The surface covered by this nanobody is mostly β-strand, bordered by a helix, and mixes charged side chains with an exposed tryptophan. It belongs to a nuclear transport factor 2 family protein from Bacillaceae.

Target sequence: MKVSNVSNLVRQYFTAYETKNKKTLDVLLSENFQFNSPVDDHINKKAYLQRCWPSSKHIQAYDIQNLLADGNEAVIRYECWLKSGTSYRNMEYFKIVGDKIEEIDVYFGYDLRKEFFSSAEGGNDG

Starting nanobody: DVQLQASGGGSVQAGGSLRLSCVASQNILDSFAMGWYRQVPGSQRERVALIKGTRIAYAGSVEGRFTISRDNAKNSIYLQMNNLKPEDSAVYYCRASDGRDYWGQGTQVTVSS

Here is the predicted structure of the unmutated complex.
């Protein structure tokens, strides 16, 4: 039961991105939340919502390929389909404390065919 | 376990059309991500189309030519392929996922010039 609750929280996180529901995302993340990725490392909840959340507008759907949970941790493998018609694959680690997501670590899937990562993970240009 | 059966492949000339079907053994269309992938021998499988609830996505190479759809009453998804090109020739696989992957056996599509 605890394992299925962790899996449900992870699924709700991705559904919030698919539906562009920032309020739900804010509720799911703990106040001590830490986000780690190759482009934004060791950032807190405020920085995450300001710098990373805006990329949600580019996402059409997440195709979850594996979701594995043990204790208060989970690892997810997925393919993200973008509105642009491109996609990328990632793995993410989740740590749950109580009923909140405490930590996410993102590991980018590398694709030598290029351009899969330019707009989705970096957000704006910029 | 979920089993998927794809059908509808065949040979057509360039510019032609084919409709692929995939029947699931269980009622999964509302809860699973489903879609079509294709593979040319010696290459990795590549994505073609995805349907997840009301959300549909296409690979850029097929957008505007292919249409994915579903029929919940028949536990089926479809891929309407129009304006086929020789580069569309591949084995097409139906796929479903809820965090575990299920793959159909595949159906061959051959497009001649």
């Amino acid at each position: 039961m605890k394992v299925s609750n962790v899996s449900n929280l992870v699924r709700q996180y991705f559904t919030a991105y698919e539906t562009k529901n920032k309020k739900t995302l804010d509720v799911l993340l703990s106040e001590n939340f830490q986000f780690n990725s190759p482009v934004d490392d060791h950032i807190n909840k405020k920085a995450y919502l300001q710098r990373c959340w805006p990329s949600s507008k580019h996402i059409q759907a997440y195709d979850i390929q594996n979701l594995l949970a043990d204790g208060n941790e989970a690892v997810i493998r997925y393919e993200c389909w973008l509105k642009s018609g491109t996609s990328y694959r990632n793995m993410e680690y989740f740590k749950i404390v109580g009923d909140k997501i405490e930590e996410i670590d993102v590991y980018f899937g590398y694709d030598l065919r290029k351009e899969f990562f330019s707009s989705a993970e970096g957000g704006n240009d910029g | 376990d979920v089993q998927l059966q794809a059908s509808g492949g065949g040979s057509v000339q360039a510019g032609g059309s084919l409709r692929l079907s995939c029947v699931a053994s269980q009622n999964i269309l509302d809860s699973f991500a489903m879609g079509w992938y294709r593979q040319v021998p010696g290459s990795q499988r590549e994505r073609v189309a995805l349907i997840k609830g009301t959300r549909i996505a296409y690979a850029g190479s097929v957008e505007g030519r292919f249409t994915i759809s579903r029929d919940n009453a028949k536990n089926s998804i479809y891929l309407q392929m129009n304006n086929l090109k020789p580069e569309d020739s591949a084995v097409y696989y139906c796929r479903a996922s809820d965090g575990r992957d299920y793959w159909g056996q595949g159906t061959q599509v051959t497009v001649s010039s």

Residues are numbered sequentially along each chain, without antibody-specific conventions. All structures and outcomes below are predictions from a structural model, plausible but unverified by experiment.

Initially, the binder's CDR2 lies against target Glu18, Gln60 and Trp81, framework Arg47 reaches target Trp81 and Gly85 to Ser87, and Tyr37 and Arg95 converge on target Asp63. Each variant is built on and compared with the working design, the best so far.

The first variant changes phenylalanine 32 to tyrosine, at a CDR1 position without lasting target contact. The model predicts essentially unaltered binding. Tyrosine also finds no partner, which probably explains the indifference, and phenylalanine stays.

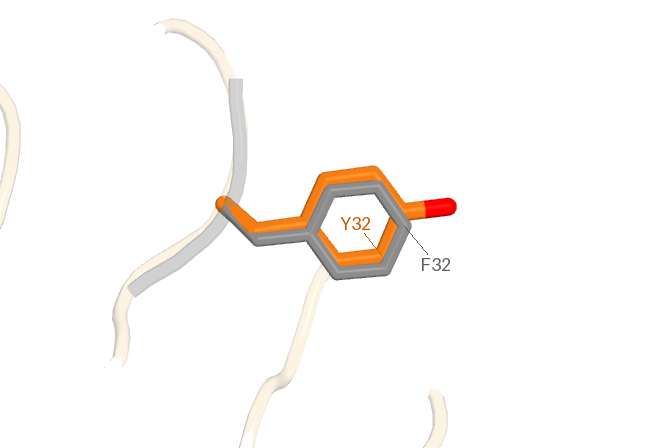
Phenylalanine 32 to tyrosine, with the old side chain gray and the new orange; target residues, blue in these close-ups, are too distant to appear. Only one of the repeated predictions is pictured each time, with dashes for its possible hydrogen bonds; only those that persist from model to model count as bonds in the text.

In CDR3, glycine 99 to threonine alters a residue that grazes target Arg11 and Ile64 through Leu67. Grafting it onto the working design loosens the predicted grip, and it is dropped. No reliable pose emerges; possibly a β-branched side chain hinders the backbone's approach to the target strand.

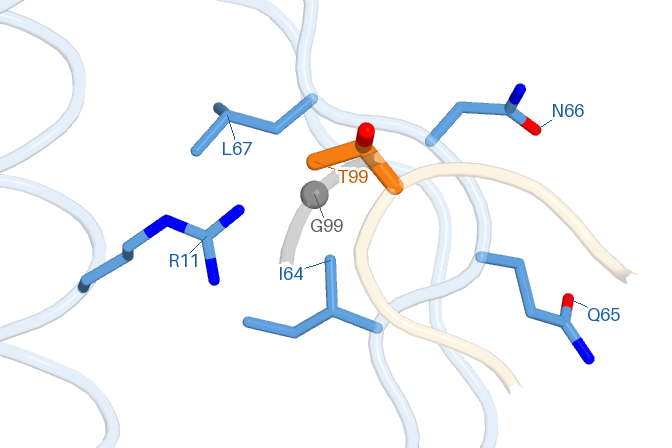
Glycine 99 to threonine, beside target Arg11 and Ile64 through Leu67.

Glycine 99 to leucine is next paired with aspartate 101 to glutamate, where the aspartate only brushes target Gln65 and Arg77. The pair boosts predicted affinity and enters the working design. Leu99 rests against target Ser7, Arg11, Ile64 and Leu67, while the backbone of binder residues 99 and 100 hydrogen-bonds to that of target Ile64, Gln65 and Leu67. Glu101 forms a salt bridge with target Arg77, and binder Asp98 with target Arg11. Strand-like pairing and the longer acid may both help, but their contributions cannot be separated.

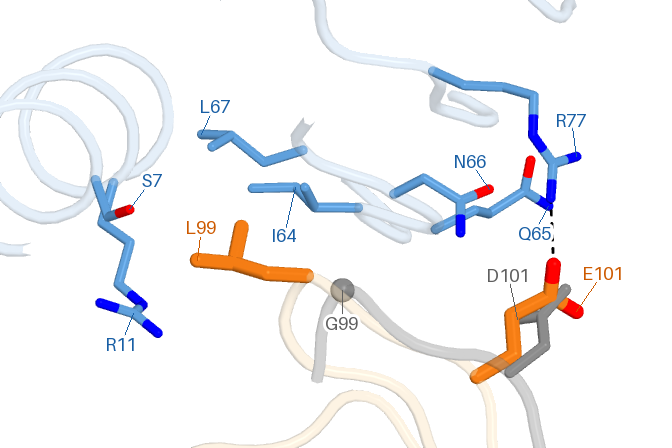
Glycine 99 to leucine and aspartate 101 to glutamate, with target Ser7, Arg11, Ile64, Leu67 and Arg77.

Arginine 95 to lysine replaces the CDR3 residue that forms a salt bridge with target Asp63. Model output indicates improved binding, so lysine is carried forward. The bridge persists and binder Tyr37 regains its hydrogen bond to Asp63, although binder Glu101 now lies near that like charge. The slimmer lysine perhaps leaves more room around the aspartate.

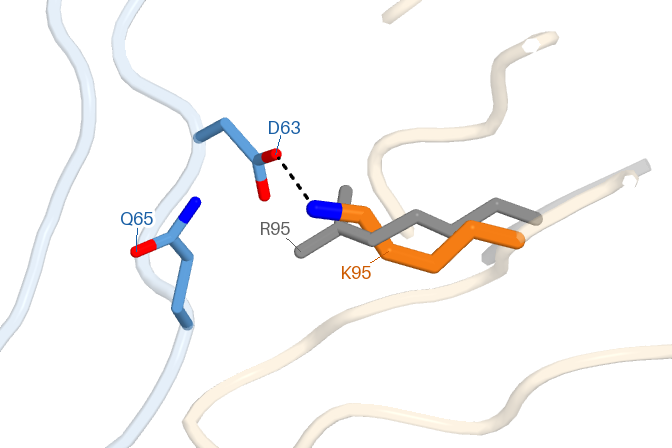
Arginine 95 to lysine, with target Asp63 and Gln65.

Serine 97 to methionine removes a CDR3 hydroxyl that by now also hydrogen-bonds to target Asp63. This graft greatly loosens the predicted grip and is rejected. The model cannot place the binder with confidence, plausibly because methionine adds bulk while offering the carboxylate no hydrogen bond.

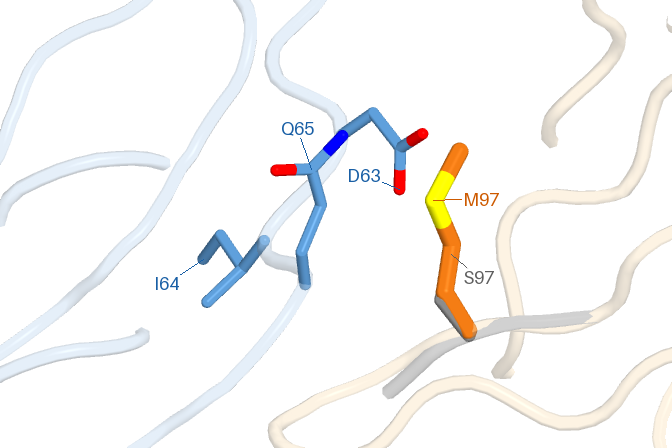
Serine 97 to methionine, overlaid on the earlier pose near target Asp63, Ile64 and Gln65.

Another variant combines leucine 50 to phenylalanine, at a CDR2 residue resting on target Trp81, with aspartate 98 to serine, at the salt bridge to target Arg11. These mutations severely compromise predicted affinity and are discarded. Phe50 additionally touches target Ala61 and Asp63, Ser98 holds Arg11 through hydrogen bonds alone, and binder Arg47 trades target Gly85 and Thr86 for Glu79. Crowding by the ring, loss of the charge, or both could be responsible.

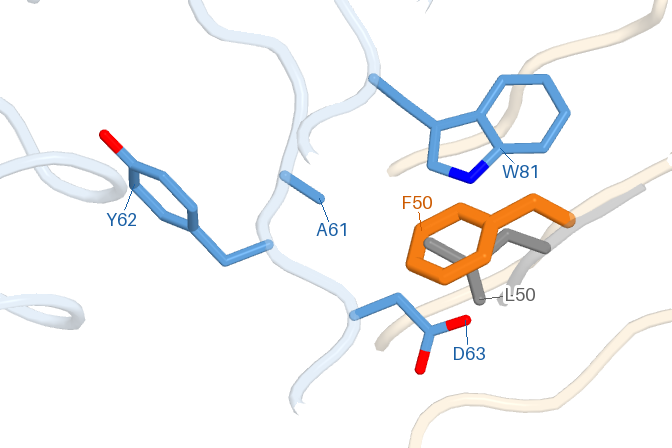
Leucine 50 to phenylalanine, with target Ala61, Tyr62, Asp63 and Trp81.

Alanine 33 to phenylalanine enlarges a CDR1 residue lying against target Asp63. The model predicts greatly impaired binding, and alanine is retained. No dependable pose is found, suggesting that a space suited to a methyl group cannot hold a ring.

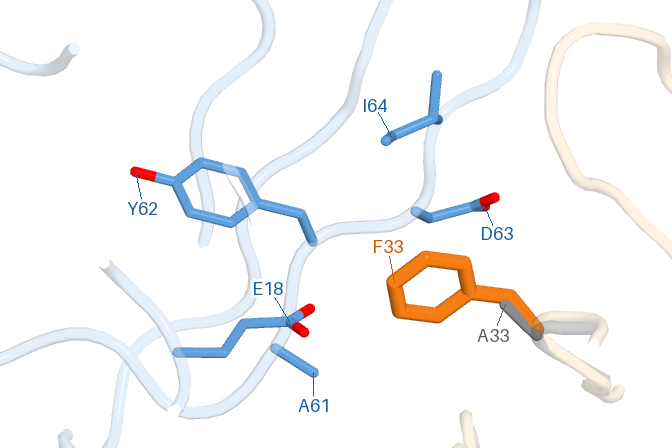
Alanine 33 to phenylalanine, overlaid on the earlier pose near target Glu18 and Ala61 through Ile64.

Serine 97 to glycine deletes the side chain that hydrogen-bonds to target Asp63. On the working design, it sharply weakens the computed grip and is not kept. Gly97 merely skims target Ile64, and binder Leu99 loses its backbone bond to that residue. Since both larger and smaller replacements fare poorly, the serine hydroxyl probably helps anchor the loop.

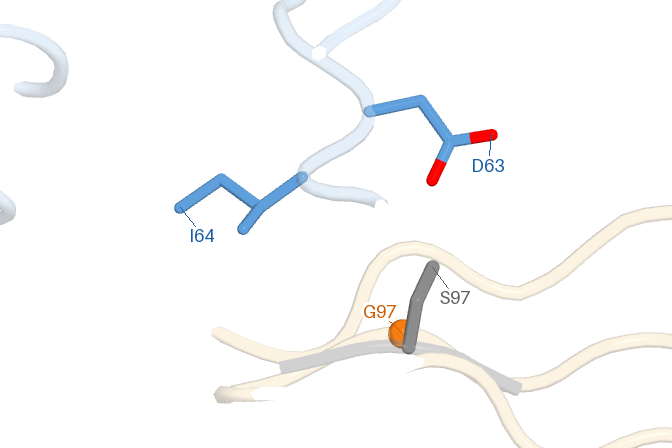
Serine 97 to glycine, with target Asp63 and Ile64.

Leucine 99 to phenylalanine accompanies glutamate 101 to lysine; the leucine contacts target Ser7, Arg11, Ile64 and Leu67, and the glutamate pairs with target Arg77. The mutations spare predicted affinity, and the working design stands. Phe99 reproduces the leucine's contacts, while Lys101 exchanges the salt bridge for a like-charge encounter but escapes the one with target Asp63. The backbone bonds survive, so they may matter more than either side chain.

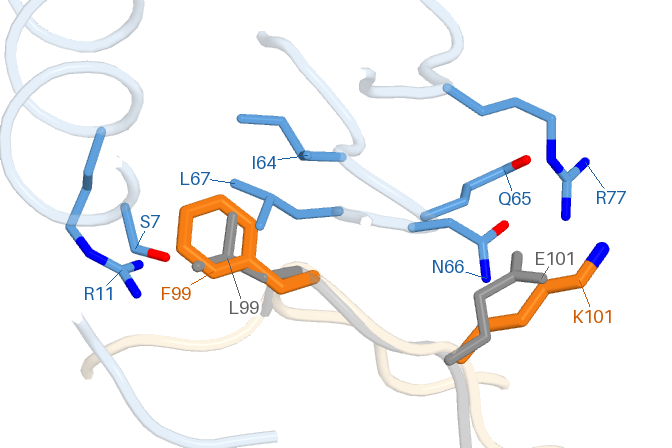
Leucine 99 to phenylalanine and glutamate 101 to lysine, with target Ser7, Arg11, Ile64, Leu67 and Arg77.

Alanine 33 to arginine, beside target Asp63, is combined with arginine 55 to proline, at a CDR2 residue that lies on target Glu18 and Ala61 and bonds to the backbone of Glu18 and Gln60. Model output shows strongly impaired binding, and neither is adopted. The pose is uncertain. Arginine may be too large at 33 despite its complementary charge, and proline cannot donate the bonds lost at 55.

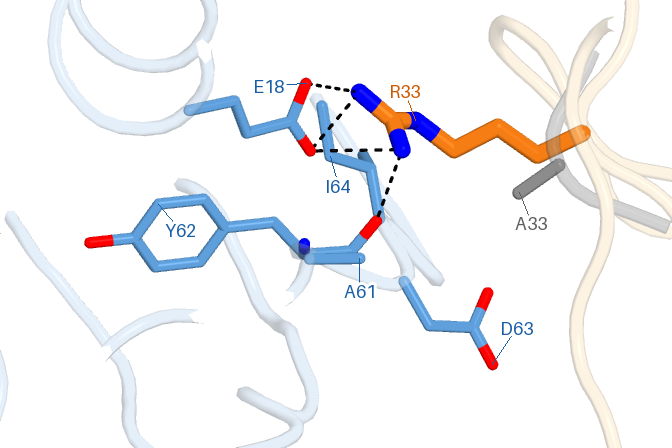
Alanine 33 to arginine, with target Glu18 and Ala61 through Ile64.

Alanine 33 to arginine is also tried with alanine 57 to valine, which alters a CDR2 contact with target Trp81. Grafting these greatly loosens the predicted grip, so both are set aside. Again no trustworthy pose results. The shared arginine is a natural suspect, though valine's effect is not isolated.

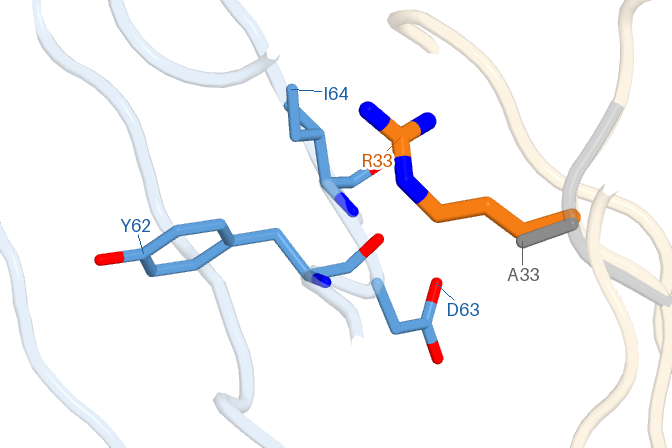
Alanine 33 to arginine, overlaid on the earlier pose near target Tyr62, Asp63 and Ile64.

Alanine 33 to tyrosine changes the same contact with target Asp63, this time alone. The mutation severely compromises expected affinity and is rejected. The binder finds no settled position, so a hydroxyl apparently cannot compensate for the ring's bulk.

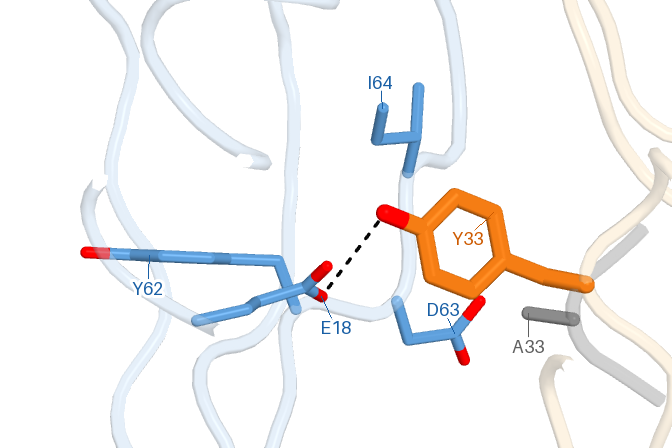
Alanine 33 to tyrosine, with target Glu18, Tyr62, Asp63 and Ile64.

Alanine 33 to threonine and lysine 95 to arginine together alter the packing and the salt bridge at target Asp63. The model predicts much poorer binding, and the working design is unchanged. Both contacts persist, but CDR3 loses backbone bonds to target Ile64 and Gln65. Modest extra bulk around the aspartate may displace the loop, although the blame cannot be apportioned.

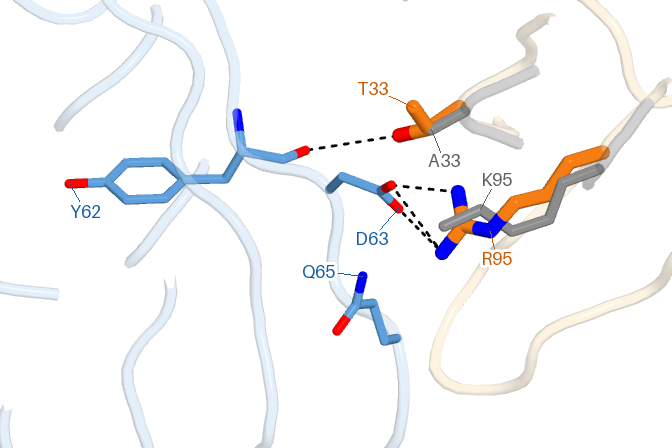
Alanine 33 to threonine and lysine 95 to arginine, with target Tyr62, Asp63 and Gln65.

Lysine 95 to threonine removes the charge paired with target Asp63. This graft loosens the predicted grip, and lysine remains. Thr95 makes no lasting contact, and binder Tyr37 switches from Asp63 to target Glu79. The position seems to need both reach and positive charge.

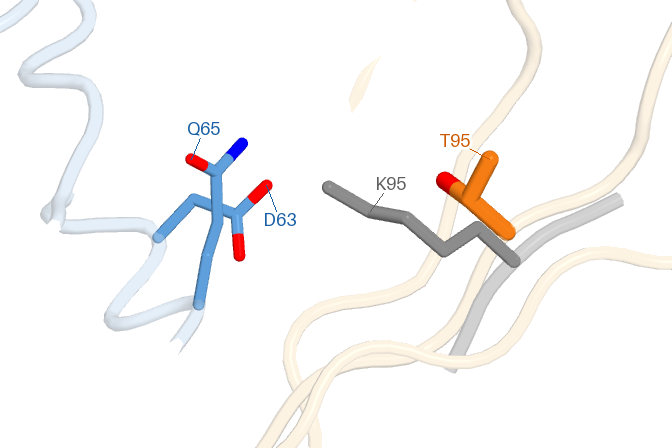
Lysine 95 to threonine, with target Asp63 and Gln65.

Threonine 54 to glycine, at a CDR2 position without steady contact, comes with leucine 99 to glycine, which removes the packing on target Ser7, Arg11, Ile64 and Leu67. The mutations boost predicted affinity and define the new working design. Gly99 keeps the backbone bonds to Ile64 and Leu67, Gly54 remains unengaged, and binder Asp98 exchanges its salt bridge to Arg11 for a backbone hydrogen bond. These contacts do not explain the gain, but the leucine side chain appears dispensable.

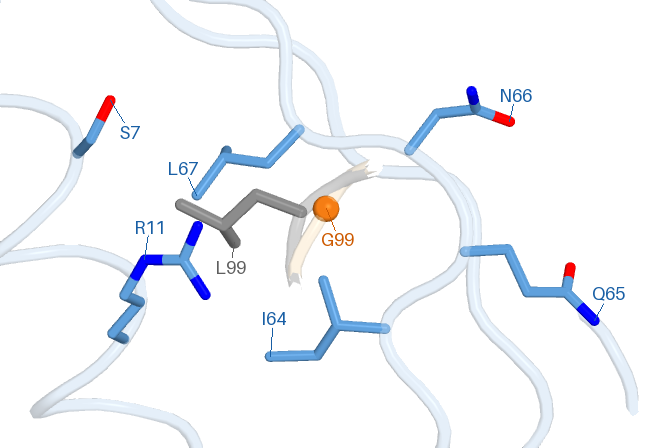
Leucine 99 to glycine, with target Ser7, Arg11 and Ile64 through Leu67.

In CDR2, arginine 55 to phenylalanine joins tyrosine 58 to phenylalanine; the arginine engages target Glu18 and Ala61, while the tyrosine brushes target Trp81 and Gly85. Model output indicates greatly impaired binding, and both are dropped. Phe55 settles on target Gln60, Ala61 and Trp81, Phe58 has no steady partner, and the pose shifts, breaking the bond from binder Tyr37 to target Asp63. Losing the hold on Glu18 may let the binder slide.

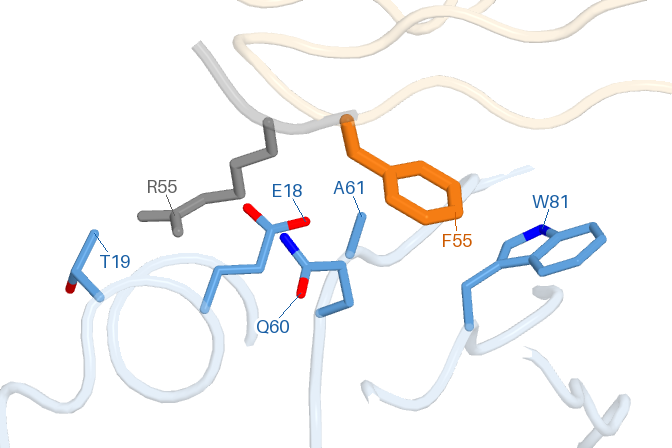
Arginine 55 to phenylalanine, with target Glu18, Thr19, Gln60, Ala61 and Trp81.

Lysine 95 to isoleucine and glycine 99 to tryptophan alter, respectively, the salt bridge to target Asp63 and the residue paired with target Ile64 and Leu67. Grafting them sharply loosens the predicted grip, and neither is kept. No credible pose is obtained. Losing the charge probably contributes, as with threonine at 95, while tryptophan's role is unresolved.

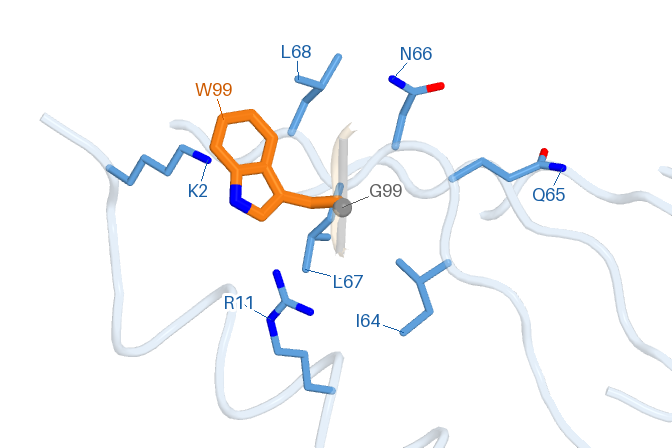
Glycine 99 to tryptophan, overlaid on the earlier pose near target Lys2, Arg11 and Ile64 through Leu68.

Alanine 59 to aspartate introduces a charge where CDR2 grazes target Trp81 and Gly85. The mutation spares predicted affinity and is not carried forward. Aspartate makes the same glancing contacts, suggesting a tolerant position at the rim.

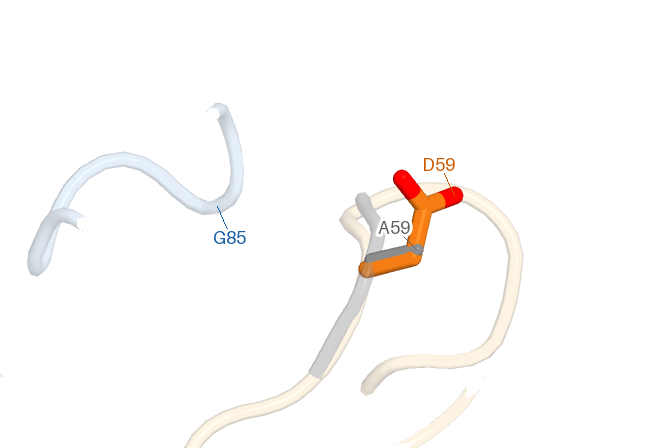
Alanine 59 to aspartate, beside target Gly85.

The best design overall thus carries threonine 54 to glycine, arginine 95 to lysine and aspartate 101 to glutamate, with glycine restored at 99. It has a confidently modelled interface and is predicted to bind far better than the starting nanobody.

Final sequence: DVQLQASGGGSVQAGGSLRLSCVASQNILDSFAMGWYRQVPGSQRERVALIKGGRIAYAGSVEGRFTISRDNAKNSIYLQMNNLKPEDSAVYYCKASDGREYWGQGTQVTVSS

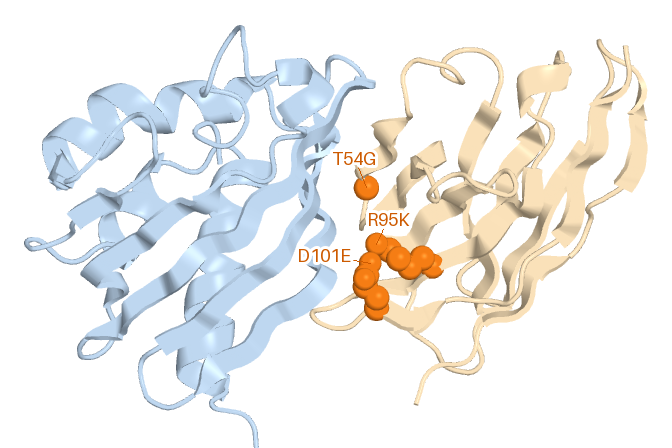
The final complex, with the target pale blue, the binder pale orange and side chains that differ from the start as orange spheres.

Taken together, the predictions favor a binder organized around target Asp63, with lysine at 95 supplying charge, Tyr37 and Ser97 supplying hydroxyls, and alanine at 33 leaving room. They also favor pairing the CDR3 backbone at 99 and 100 with target Ile64, Gln65 and Leu67. Position 99 needs no side chain, although leucine and phenylalanine are accommodated, and glutamate at 101 reaches target Arg77 without appearing essential. On the other flank, the favored design keeps binder Lys52 and Arg55 against target Glu18, and Arg47, Leu50 and Ala57 against target Trp81, though none of these is tested alone. The predictions argue against enlarging residue 33, removing the hydroxyl at 97 or the charge at 95, and placing threonine at 99.